# Substitutions in an antibody Fv designed against a bacterial tautomerase

The target is a bacterial tautomerase: MPIITIRLAKGRSVEQKRDLARAITNTVVEKLDVNPEWVTVLFDEFDRENWATAGELHSDKYGKGFGKIGSQEYPK

The starting Fv, with heavy (H:) and light (L:) chains each numbered sequentially: VH: QVQLVQSGAEVKKPGASVKVSCKASGYTFTNYVMQWVRQAPGQGLEWMGEIDPAIGETEYTENFKDRVTMTRDTSTSTVYMELSSLRSEDTAVYYCAREIEDYRFLRYYPVWGQGTLVTVSS VL: DIQMTQSPSSLSASVGDRVTITCGASENVKKFANWYQQKPGKAPKLLIYGASNLEDGVPSRFSGSGSGTDFTLTISSLQPEDFATYYCQNVFSKVDTFGQGTKVEIK

Folding the sequences together gives this model.
């Protein structure tokens, strides 16, 4: 029974999460040759008060935010 | 072509409610938080609150939290701001604005609606 | 709530003058402050975001600087179309607080 846990910033829509869960499930079924009913996808969503890097909470580091960083803005 | 088109001007009596709409076009509606800002005649900008249209979550300033309700309709890409128990000091232009949150975590309002004048008079 | 206090409240200047407007935050907002221009009867227009980044399409005579609690908007050579009111904004706290505005009049 494959279990995939996705940890991400809070703010994604139910529609986005539904689409992602379906896509991941299809990939796992294809690559591992398992029954789709055996695949579990879990979403762990974090506010900035529950996310820290280098010992600093993201709420202290960046202030208010909603995880709306646009997918079309990918500078390297 | 990112555009925010607000509903027309309204005249209300004290104690009534008003609901202002803001229809978005030219972008993915649920990817950006919508802000509401008002401006009384001859006065500055006053932040009222915001709505995350992806999940329907809102944040309101303390001054308005008991009288304001912000909602959205994802099927029409429209946000609504309803202000109840209107007073004469609520006479203002009400703006919606689309927020950007970029990869550097910067937040700013590059696109604004045209504004909706709400006049509260006896 | 973080207060944003602008100075001066108003000023008069001639075309070609260098204009400086300041904004003080009551608490450290790091770089998370913006500047807007508003002309009478129009919606605000974004000029500067993240203290110092020039919004696309804004003339290069506009610049922003500062961090923490002290922010500055500078117009290097005032033009007739720069007659407007200017607002700073905090976007670090839960409430996106605006300054009270600085009205710039052309002599």
């Amino acid at each position: 029974m494959p279990i995939i846990t996705i940890r991400l910033a809070k703010g994604r829509s139910v529609e986005q999460k539904r689409d992602l869960a379906r896509a991941i499930t299809n990939t796992v079924v294809e690559k591992l040759d398992v029954n789709p009913e055996w695949v579990t996808v879990l979403f762990d969503e974090f506010d900035r008060e529950n996310w820290a890097t280098a010992g600093e909470l993201h709420s202290d580091k960046y202030g208010k935010g909603f995880g709306k960083i646009g997918s079309q803005e990918y500078p390297k | 072509q990112v555009q925010l088109v607000q509903s027309g001007a309204e005249v209300k009596k004290p104690g009534a409610s008003v609901k202002v709409s803001c229809k978005a076009s030219g972008y993915t509606f649920t990817n950006y938080v919508m802000q509401w800002v008002r401006q009384a005649p001859g006065q500055g900008l006053e932040w009222m609150g915001e709505i995350d249209p992806a999940i329907g979550e809102t944040e309101y300033t303390e001054n308005f939290k008991d009288r304001v309700t912000m909602t959205r309709d994802t099927s029409t890409s429209t946000v609504y701001m309803e202000l109840s128990s209107l007073r004469s000091e609520d006479t203002a232009v009400y703006y919606c604005a689309r927020e950007i949150e970029d990869y550097r975590f910067l937040r700013y309002y590059p696109v604004w609606g045209q504004g909706t004048l709400v006049t509260v008079s006896s | 709530d973080i207060q944003m206090t602008q100075s001066p409240s108003s000023l008069s200047a001639s075309v070609g003058d260098r204009v400086t407007i300041t904004c003080g935050a009551s608490e450290n907002v790091k770089k998370f402050a913006n500047w807007y221009q508003q002309k009478p009867g129009k919606a605000p227009k974004l000029l500067i975001y993240g203290a110092s980044n020039l919004e696309d399409g804004v003339p290069s005579r506009f610049s922003g600087s500062g961090s923490g609690t002290d922010f500055t908007l500078t117009i290097s050579s005032l033009q007739p179309e720069d007659f407007a009111t200017y607002y700073c904004q905090n976007v670090f706290s839960k409430v996106d607080t605006f300054g009270q505005g600085t009205k710039v009049e052309i002599k």

All structures and binding effects described here come from computation, and none has been measured.

## Step 1: H:D102H and H:Y103K

This pair is predicted to bind far worse than the starting design, which remains the template. Both original residues lie in CDR-H3 and only graze the target's I69 (target residues carry no prefix). The variant cannot be placed reliably. Added positive charge may suit this lysine-rich surface poorly, but that is an inference.

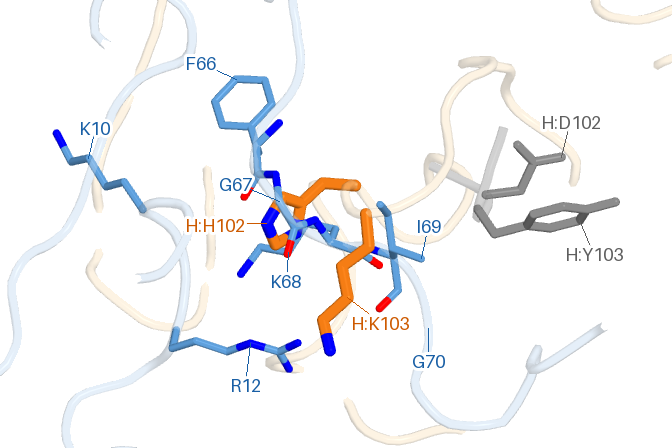
H:D102H and H:Y103K overlaid on the earlier pose near target K68 and I69, with old side chains gray, new ones orange and target residues blue. Throughout, dashed lines are the polar contacts of just the one model drawn; some don't hold up in repeat predictions, and the text doesn't count them.

## Step 2: H:E101S and H:D102E

Computed binding drops sharply. In the template, H:E101 forms a salt bridge with R48, hydrogen-bonds to the backbone of F66 and G67, and rests against G65, K68 and I69. The variant's pose is uncertain. Serine lacks glutamate's reach and charge, a plausible cause, although H:D102E may contribute.

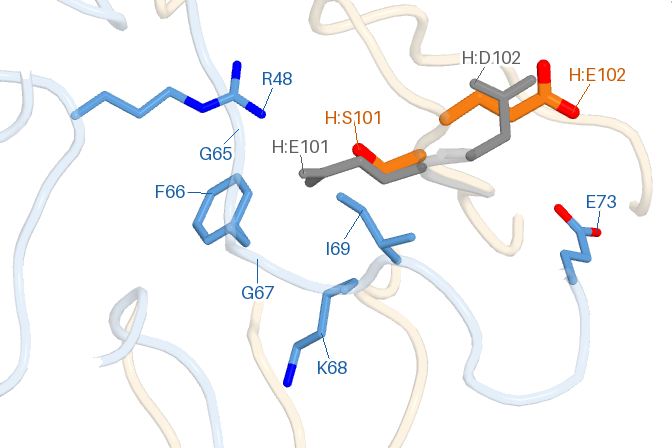
H:E101S and H:D102E overlaid on the earlier pose beside target R48, F66 and G67.

## Step 3: H:D102F and H:F105Y

The variant comes out far behind in the prediction. H:F105 originally lies against Y62 and I69, and no dependable pose emerges after the change. A hydroxyl might fit that spot badly, or a large ring might be unwelcome in place of H:D102; the pair cannot separate these explanations.

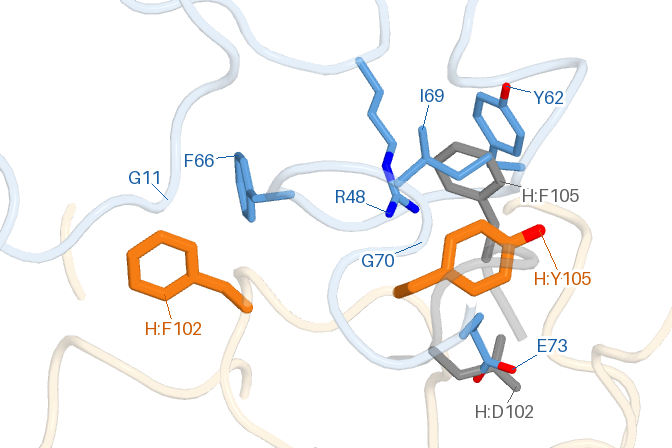
H:D102F and H:F105Y near target Y62 and I69.

## Step 4: H:R98F and H:I100N

This design is predicted to bind better and becomes the template. Neither original CDR-H3 residue holds a steady target contact, whereas both replacements sit against Y74. Nearby, H:V2 gains packing and a backbone hydrogen bond with P75, and H:Q1 meets K76, while H:E101 loses its G65 contact and F66 hydrogen bond. The likely benefit is a new hold on the target's C-terminal tail, where phenylalanine offers tyrosine an aromatic partner.

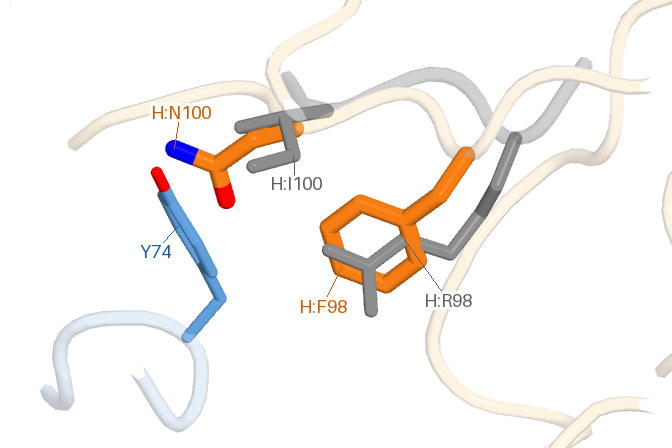
H:R98F and H:I100N around target Y74.

## Step 5: H:G26L and H:V33D

Computed binding goes down, and the template stays. In CDR-H1, H:G26 just brushes P75, while H:V33 nestles against F66 and K68. The variant has no trustworthy pose. Aspartate would put a charge beside the F66 ring, and leucine could restrict a backbone that glycine leaves flexible.

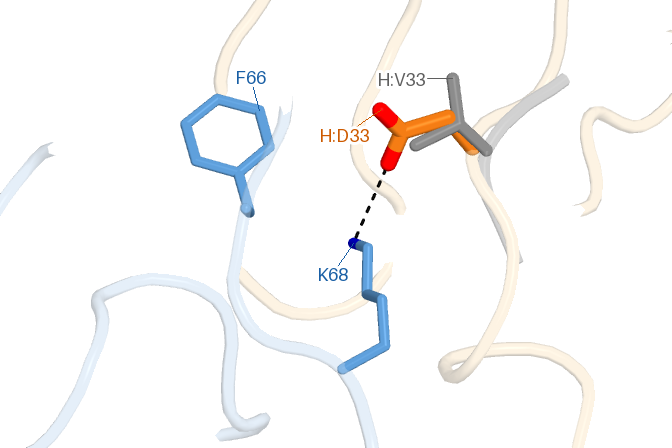
H:V33D beside target F66 and K68.

## Step 6: H:T30V and H:Y32Q

Predicted binding is about the same, so neither substitution is kept. H:V30 retains the hydrogen bond to K68, which uses the binder's backbone. H:Q32 trades ring packing against Y74 for a hydrogen bond to the Q72 backbone. Contacts with P75 and K76 are lost while others form with F66, S71 and Y74, apparently an even exchange.

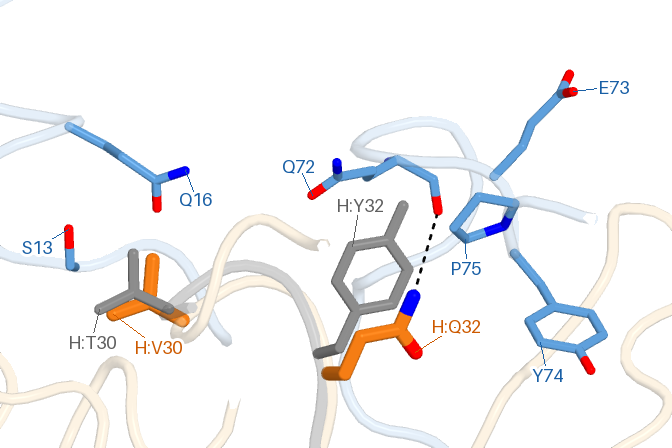
H:T30V and H:Y32Q with target Q16, Q72 and Y74.

## Step 7: H:N31V and H:D102P

The pair is predicted to bind much worse, and its position on the target is unresolved. Valine cannot reproduce the hydrogen bond from the H:N31 side chain to Q16. Proline constrains the backbone immediately after H:E101 and could disturb that residue's contacts.

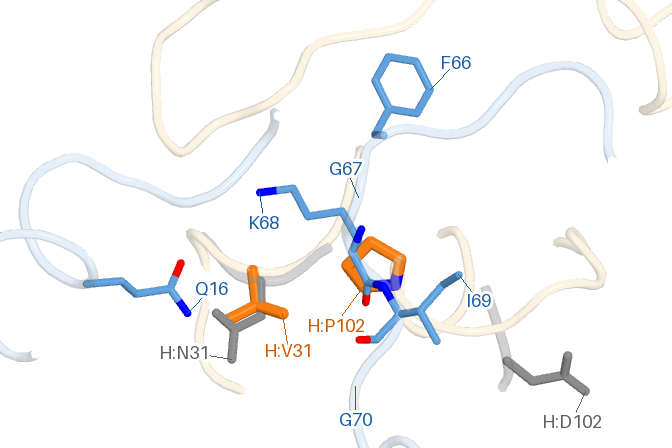
H:N31V and H:D102P overlaid on the earlier pose near target Q16 and I69.

## Step 8: H:N31S and H:D102N

These milder substitutions come out behind in the prediction. H:S31 gives up the Q16 hydrogen bond and merely skims K68. H:N102 shifts its faint contact from I69 to Q72, and H:E101 loses its packing against I69. H:D102 may help shape the loop or supply useful charge despite touching so little.

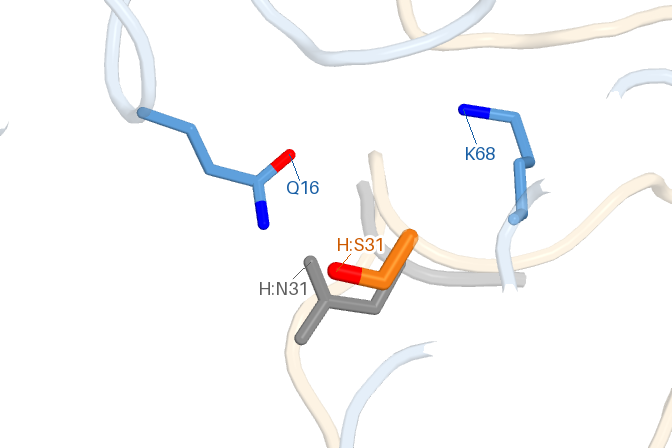
H:N31S with target Q16 and K68.

## Step 9: H:N100L and H:D102N

Computed binding falls. The template has H:N100 against Y74, but the variant cannot be positioned with confidence. Since H:D102N also appears in step 8, this result does not establish that leucine is a poor neighbor for Y74.

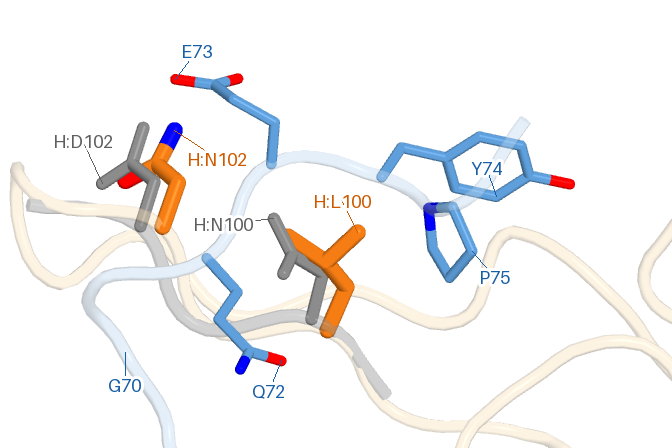
H:N100L and H:D102N near target Q72 and Y74.

## Step 10: H:Y32S and H:Y103F

The prediction is essentially level, and the template is unchanged. H:S32 loses the Y74 packing and only grazes K68 and Q72, while H:F103 keeps a slight contact with I69. As in step 6, losses at P75 and K76 accompany gains at S71 and F66. The H:Y32 ring therefore seems replaceable.

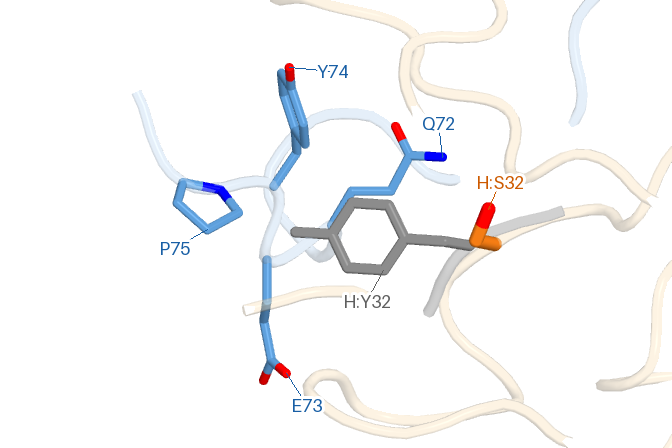
H:Y32S near target Q72 and Y74.

## Step 11: L:S93I and L:D96N

This CDR-L3 variant is predicted to bind worse. L:I93, like the serine it replaces, makes only glancing contact around K64. L:N96 turns a salt bridge with K64 into a hydrogen bond, so lost charge pairing is the likelier cause. H:R107 also shifts, gaining a Y62 backbone hydrogen bond but trading one like-charged neighbor, K64, for another, R48.

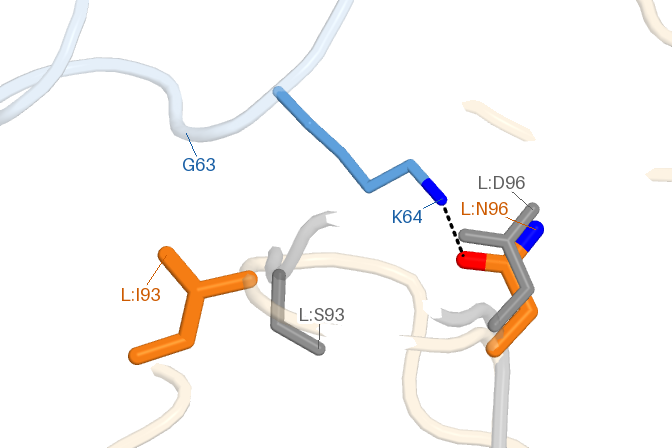
L:S93I and L:D96N beside target G63 and K64.

## Step 12: H:D52N and L:S52D

Computed binding goes up, and both substitutions enter the template. In CDR-H2, H:N52 exchanges a salt bridge with K68 for a hydrogen bond to the G11 backbone and packing against F66. H:I55 gains K10 and G11 and H:N31 gains I69, while H:T30 and H:V33 release K68. A neutral amide may settle beside F66 more easily than a carboxylate. Light-chain position 52 has no lasting contact either way, though its added charge could matter.

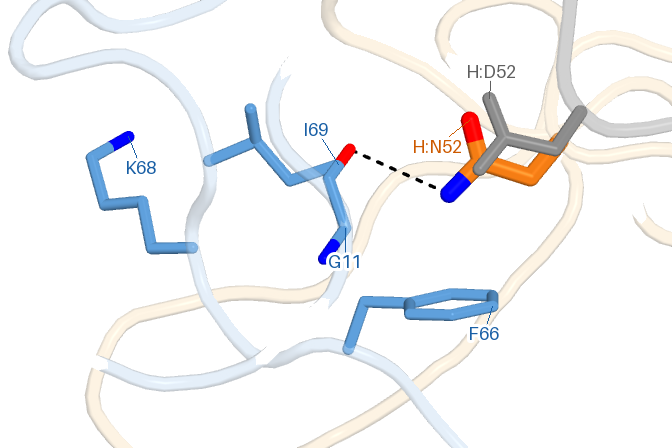
H:D52N among target G11, F66 and K68.

## Step 13: H:I55V and L:K30H

The design comes out well behind in the prediction. The shorter H:V55 loses isoleucine's packing against K10 and G11. In CDR-L1, L:K30 has a salt bridge with E56 and hydrogen bonds to the D60 and K61 backbone, whereas histidine hardly reaches D60. Hydrogen bonds from H:N52 and H:E101 also disappear. Both positions seem to benefit from length, though their shares of the loss are unknown.

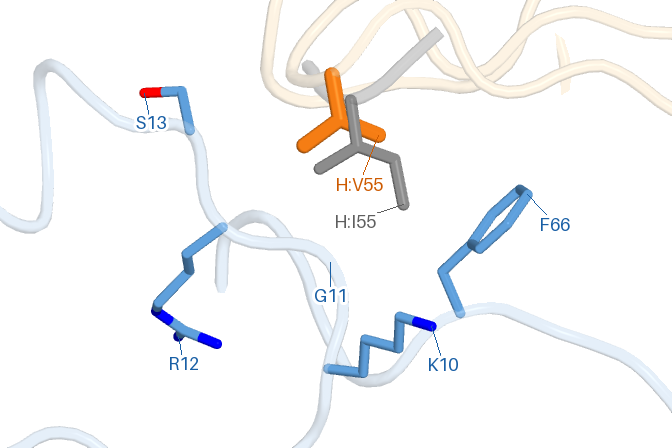
H:I55V near target K10, G11 and R12.

## Step 14: L:F92N and L:S93E

Here computed binding goes down steeply. L:F92 covers Y62 and G63 and forms a backbone hydrogen bond with K64; asparagine keeps only marginal contact. L:E93 gains no salt bridge with K64. The L:K30 salt bridge and the H:E101 bond to F66 are lost too, suggesting that the ring helps seat its neighbors.

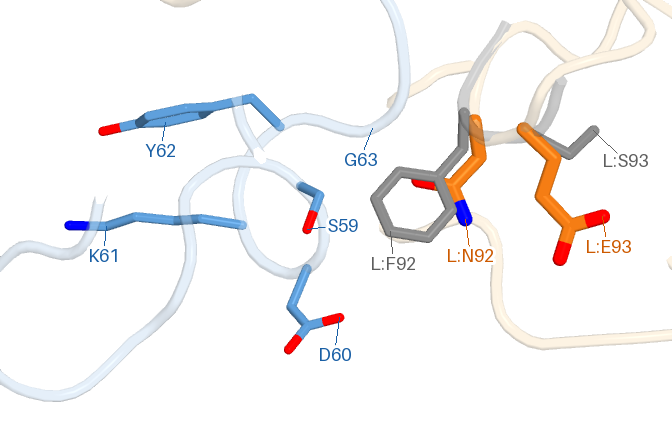
L:F92N and L:S93E near target Y62 and G63.

## Step 15: H:Y103E and H:R104D

The pair comes out ahead in the prediction and is carried forward. H:E103 lies against K68, which tyrosine only brushed, while position 104 has no steady contact before or after. The H:N52 bond to G11 is lost, as is packing of H:I55 with K10 and H:F105 with R48. The contacts alone explain little; a more negative CDR-H3 probably complements this basic surface.

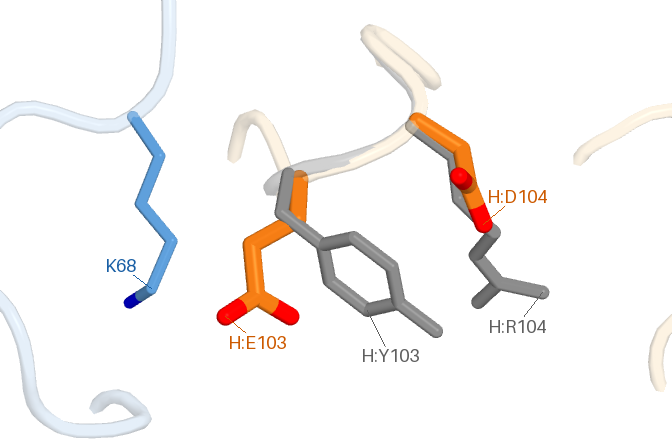
H:Y103E and H:R104D beside target K68.

## Step 16: H:N52S and H:Y108L

This variant is predicted to bind far worse. H:S52 still touches F66, and H:L108 loses only a faint contact with Y74. Elsewhere, H:Y27 releases P75, H:I55 releases G11, and H:E103 approaches the like-charged E73, although H:Y32 gains hydrogen bonds to the Q72 and Y74 backbone. The small direct changes do not account for so large a drop.

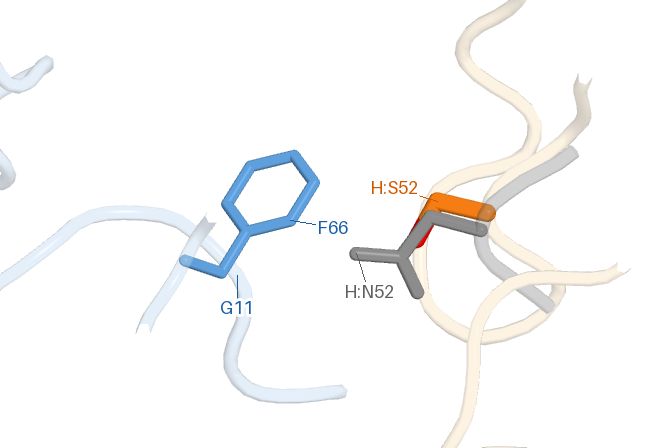
H:N52S with target G11 and F66.

## Step 17: H:E101V and L:S93T

Computed binding declines greatly. H:V101 touches G67 and K68 and makes a backbone hydrogen bond to K68, but loses the R48 salt bridge and the bonds to F66 and G67. L:T93 remains peripheral to K64. Together with step 2, this suggests that the glutamate's polar network is hard to replace.

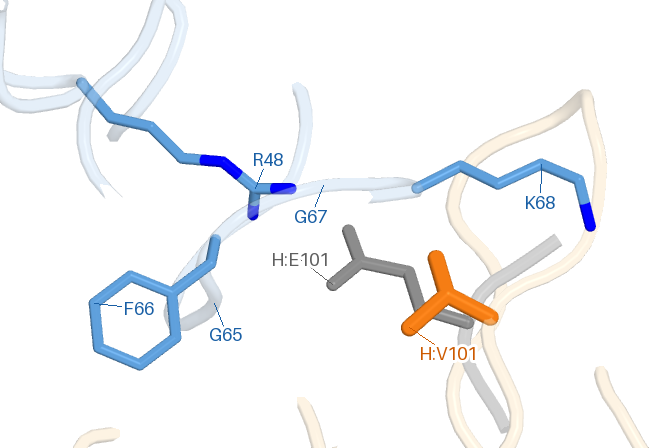
H:E101V among target R48, F66, G67 and K68.

## Step 18: H:F98I and H:F105L

The prediction puts this pair far behind the template. H:I98 no longer holds Y74, and H:L105 keeps Y62 but loses G67. The backbone bond between H:V2 and P75 also goes. Branched aliphatic side chains apparently cannot match the reach and flat surface of a ring at one or both positions.

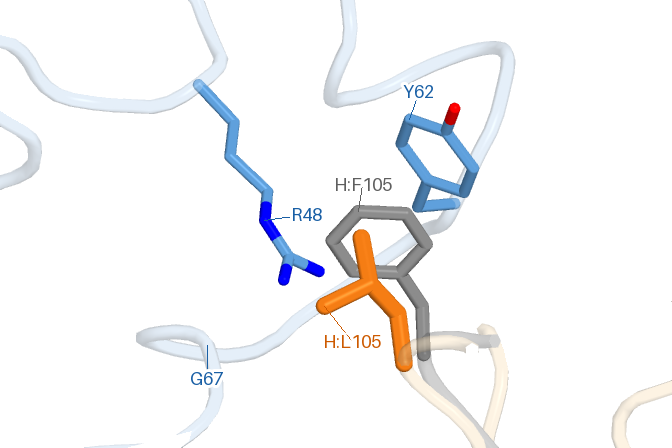
H:F105L near target R48, Y62 and G67.

## What the target wants from a binder

The best design is the template from step 15, predicted to bind far better than the start. It carries H:D52N, H:R98F, H:I100N, H:Y103E, H:R104D and L:S52D.

Its sequence is: VH: QVQLVQSGAEVKKPGASVKVSCKASGYTFTNYVMQWVRQAPGQGLEWMGEINPAIGETEYTENFKDRVTMTRDTSTSTVYMELSSLRSEDTAVYYCAFENEDEDFLRYYPVWGQGTLVTVSS VL: DIQMTQSPSSLSASVGDRVTITCGASENVKKFANWYQQKPGKAPKLLIYGADNLEDGVPSRFSGSGSGTDFTLTISSLQPEDFATYYCQNVFSKVDTFGQGTKVEIK

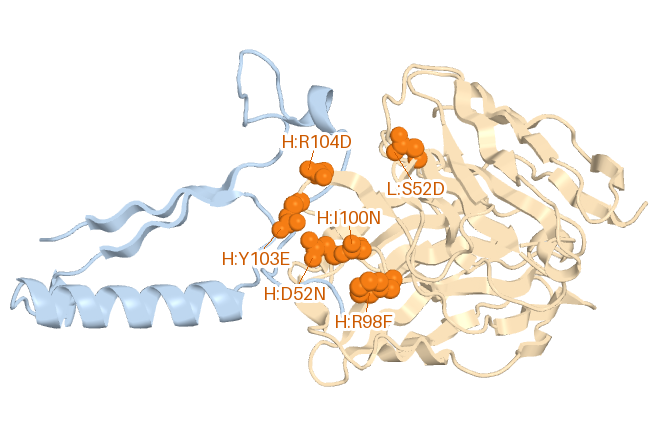
The final complex, with the target pale blue, the binder pale orange and side chains that differ from the start as orange spheres.

The predictions favor charge partners with enough reach: H:E101 for R48 and the F66–G67 backbone, L:D96 alongside H:E50 for K64, and L:K30 for E56 and the D60–K61 backbone. They also favor the acidic pair H:E103 and H:D104, with the glutamate against K68.

The target's tyrosines appear to want aromatic neighbors: L:F92 and H:F105 at Y62, and H:F98, accompanied by H:N100, at Y74. Around F66 and G11, the preferred side chains are uncharged, namely H:V33, H:N52 and H:I55.

The predictions argue against shortening or neutralizing the charge partners, removing those phenylalanines, or making CDR-H3 more positive. Every variant that replaces H:D102 also fares worse, despite that residue's slight contact, while H:Y32 tolerates change. Because all substitutions come in pairs, each preference for a single position remains an inference.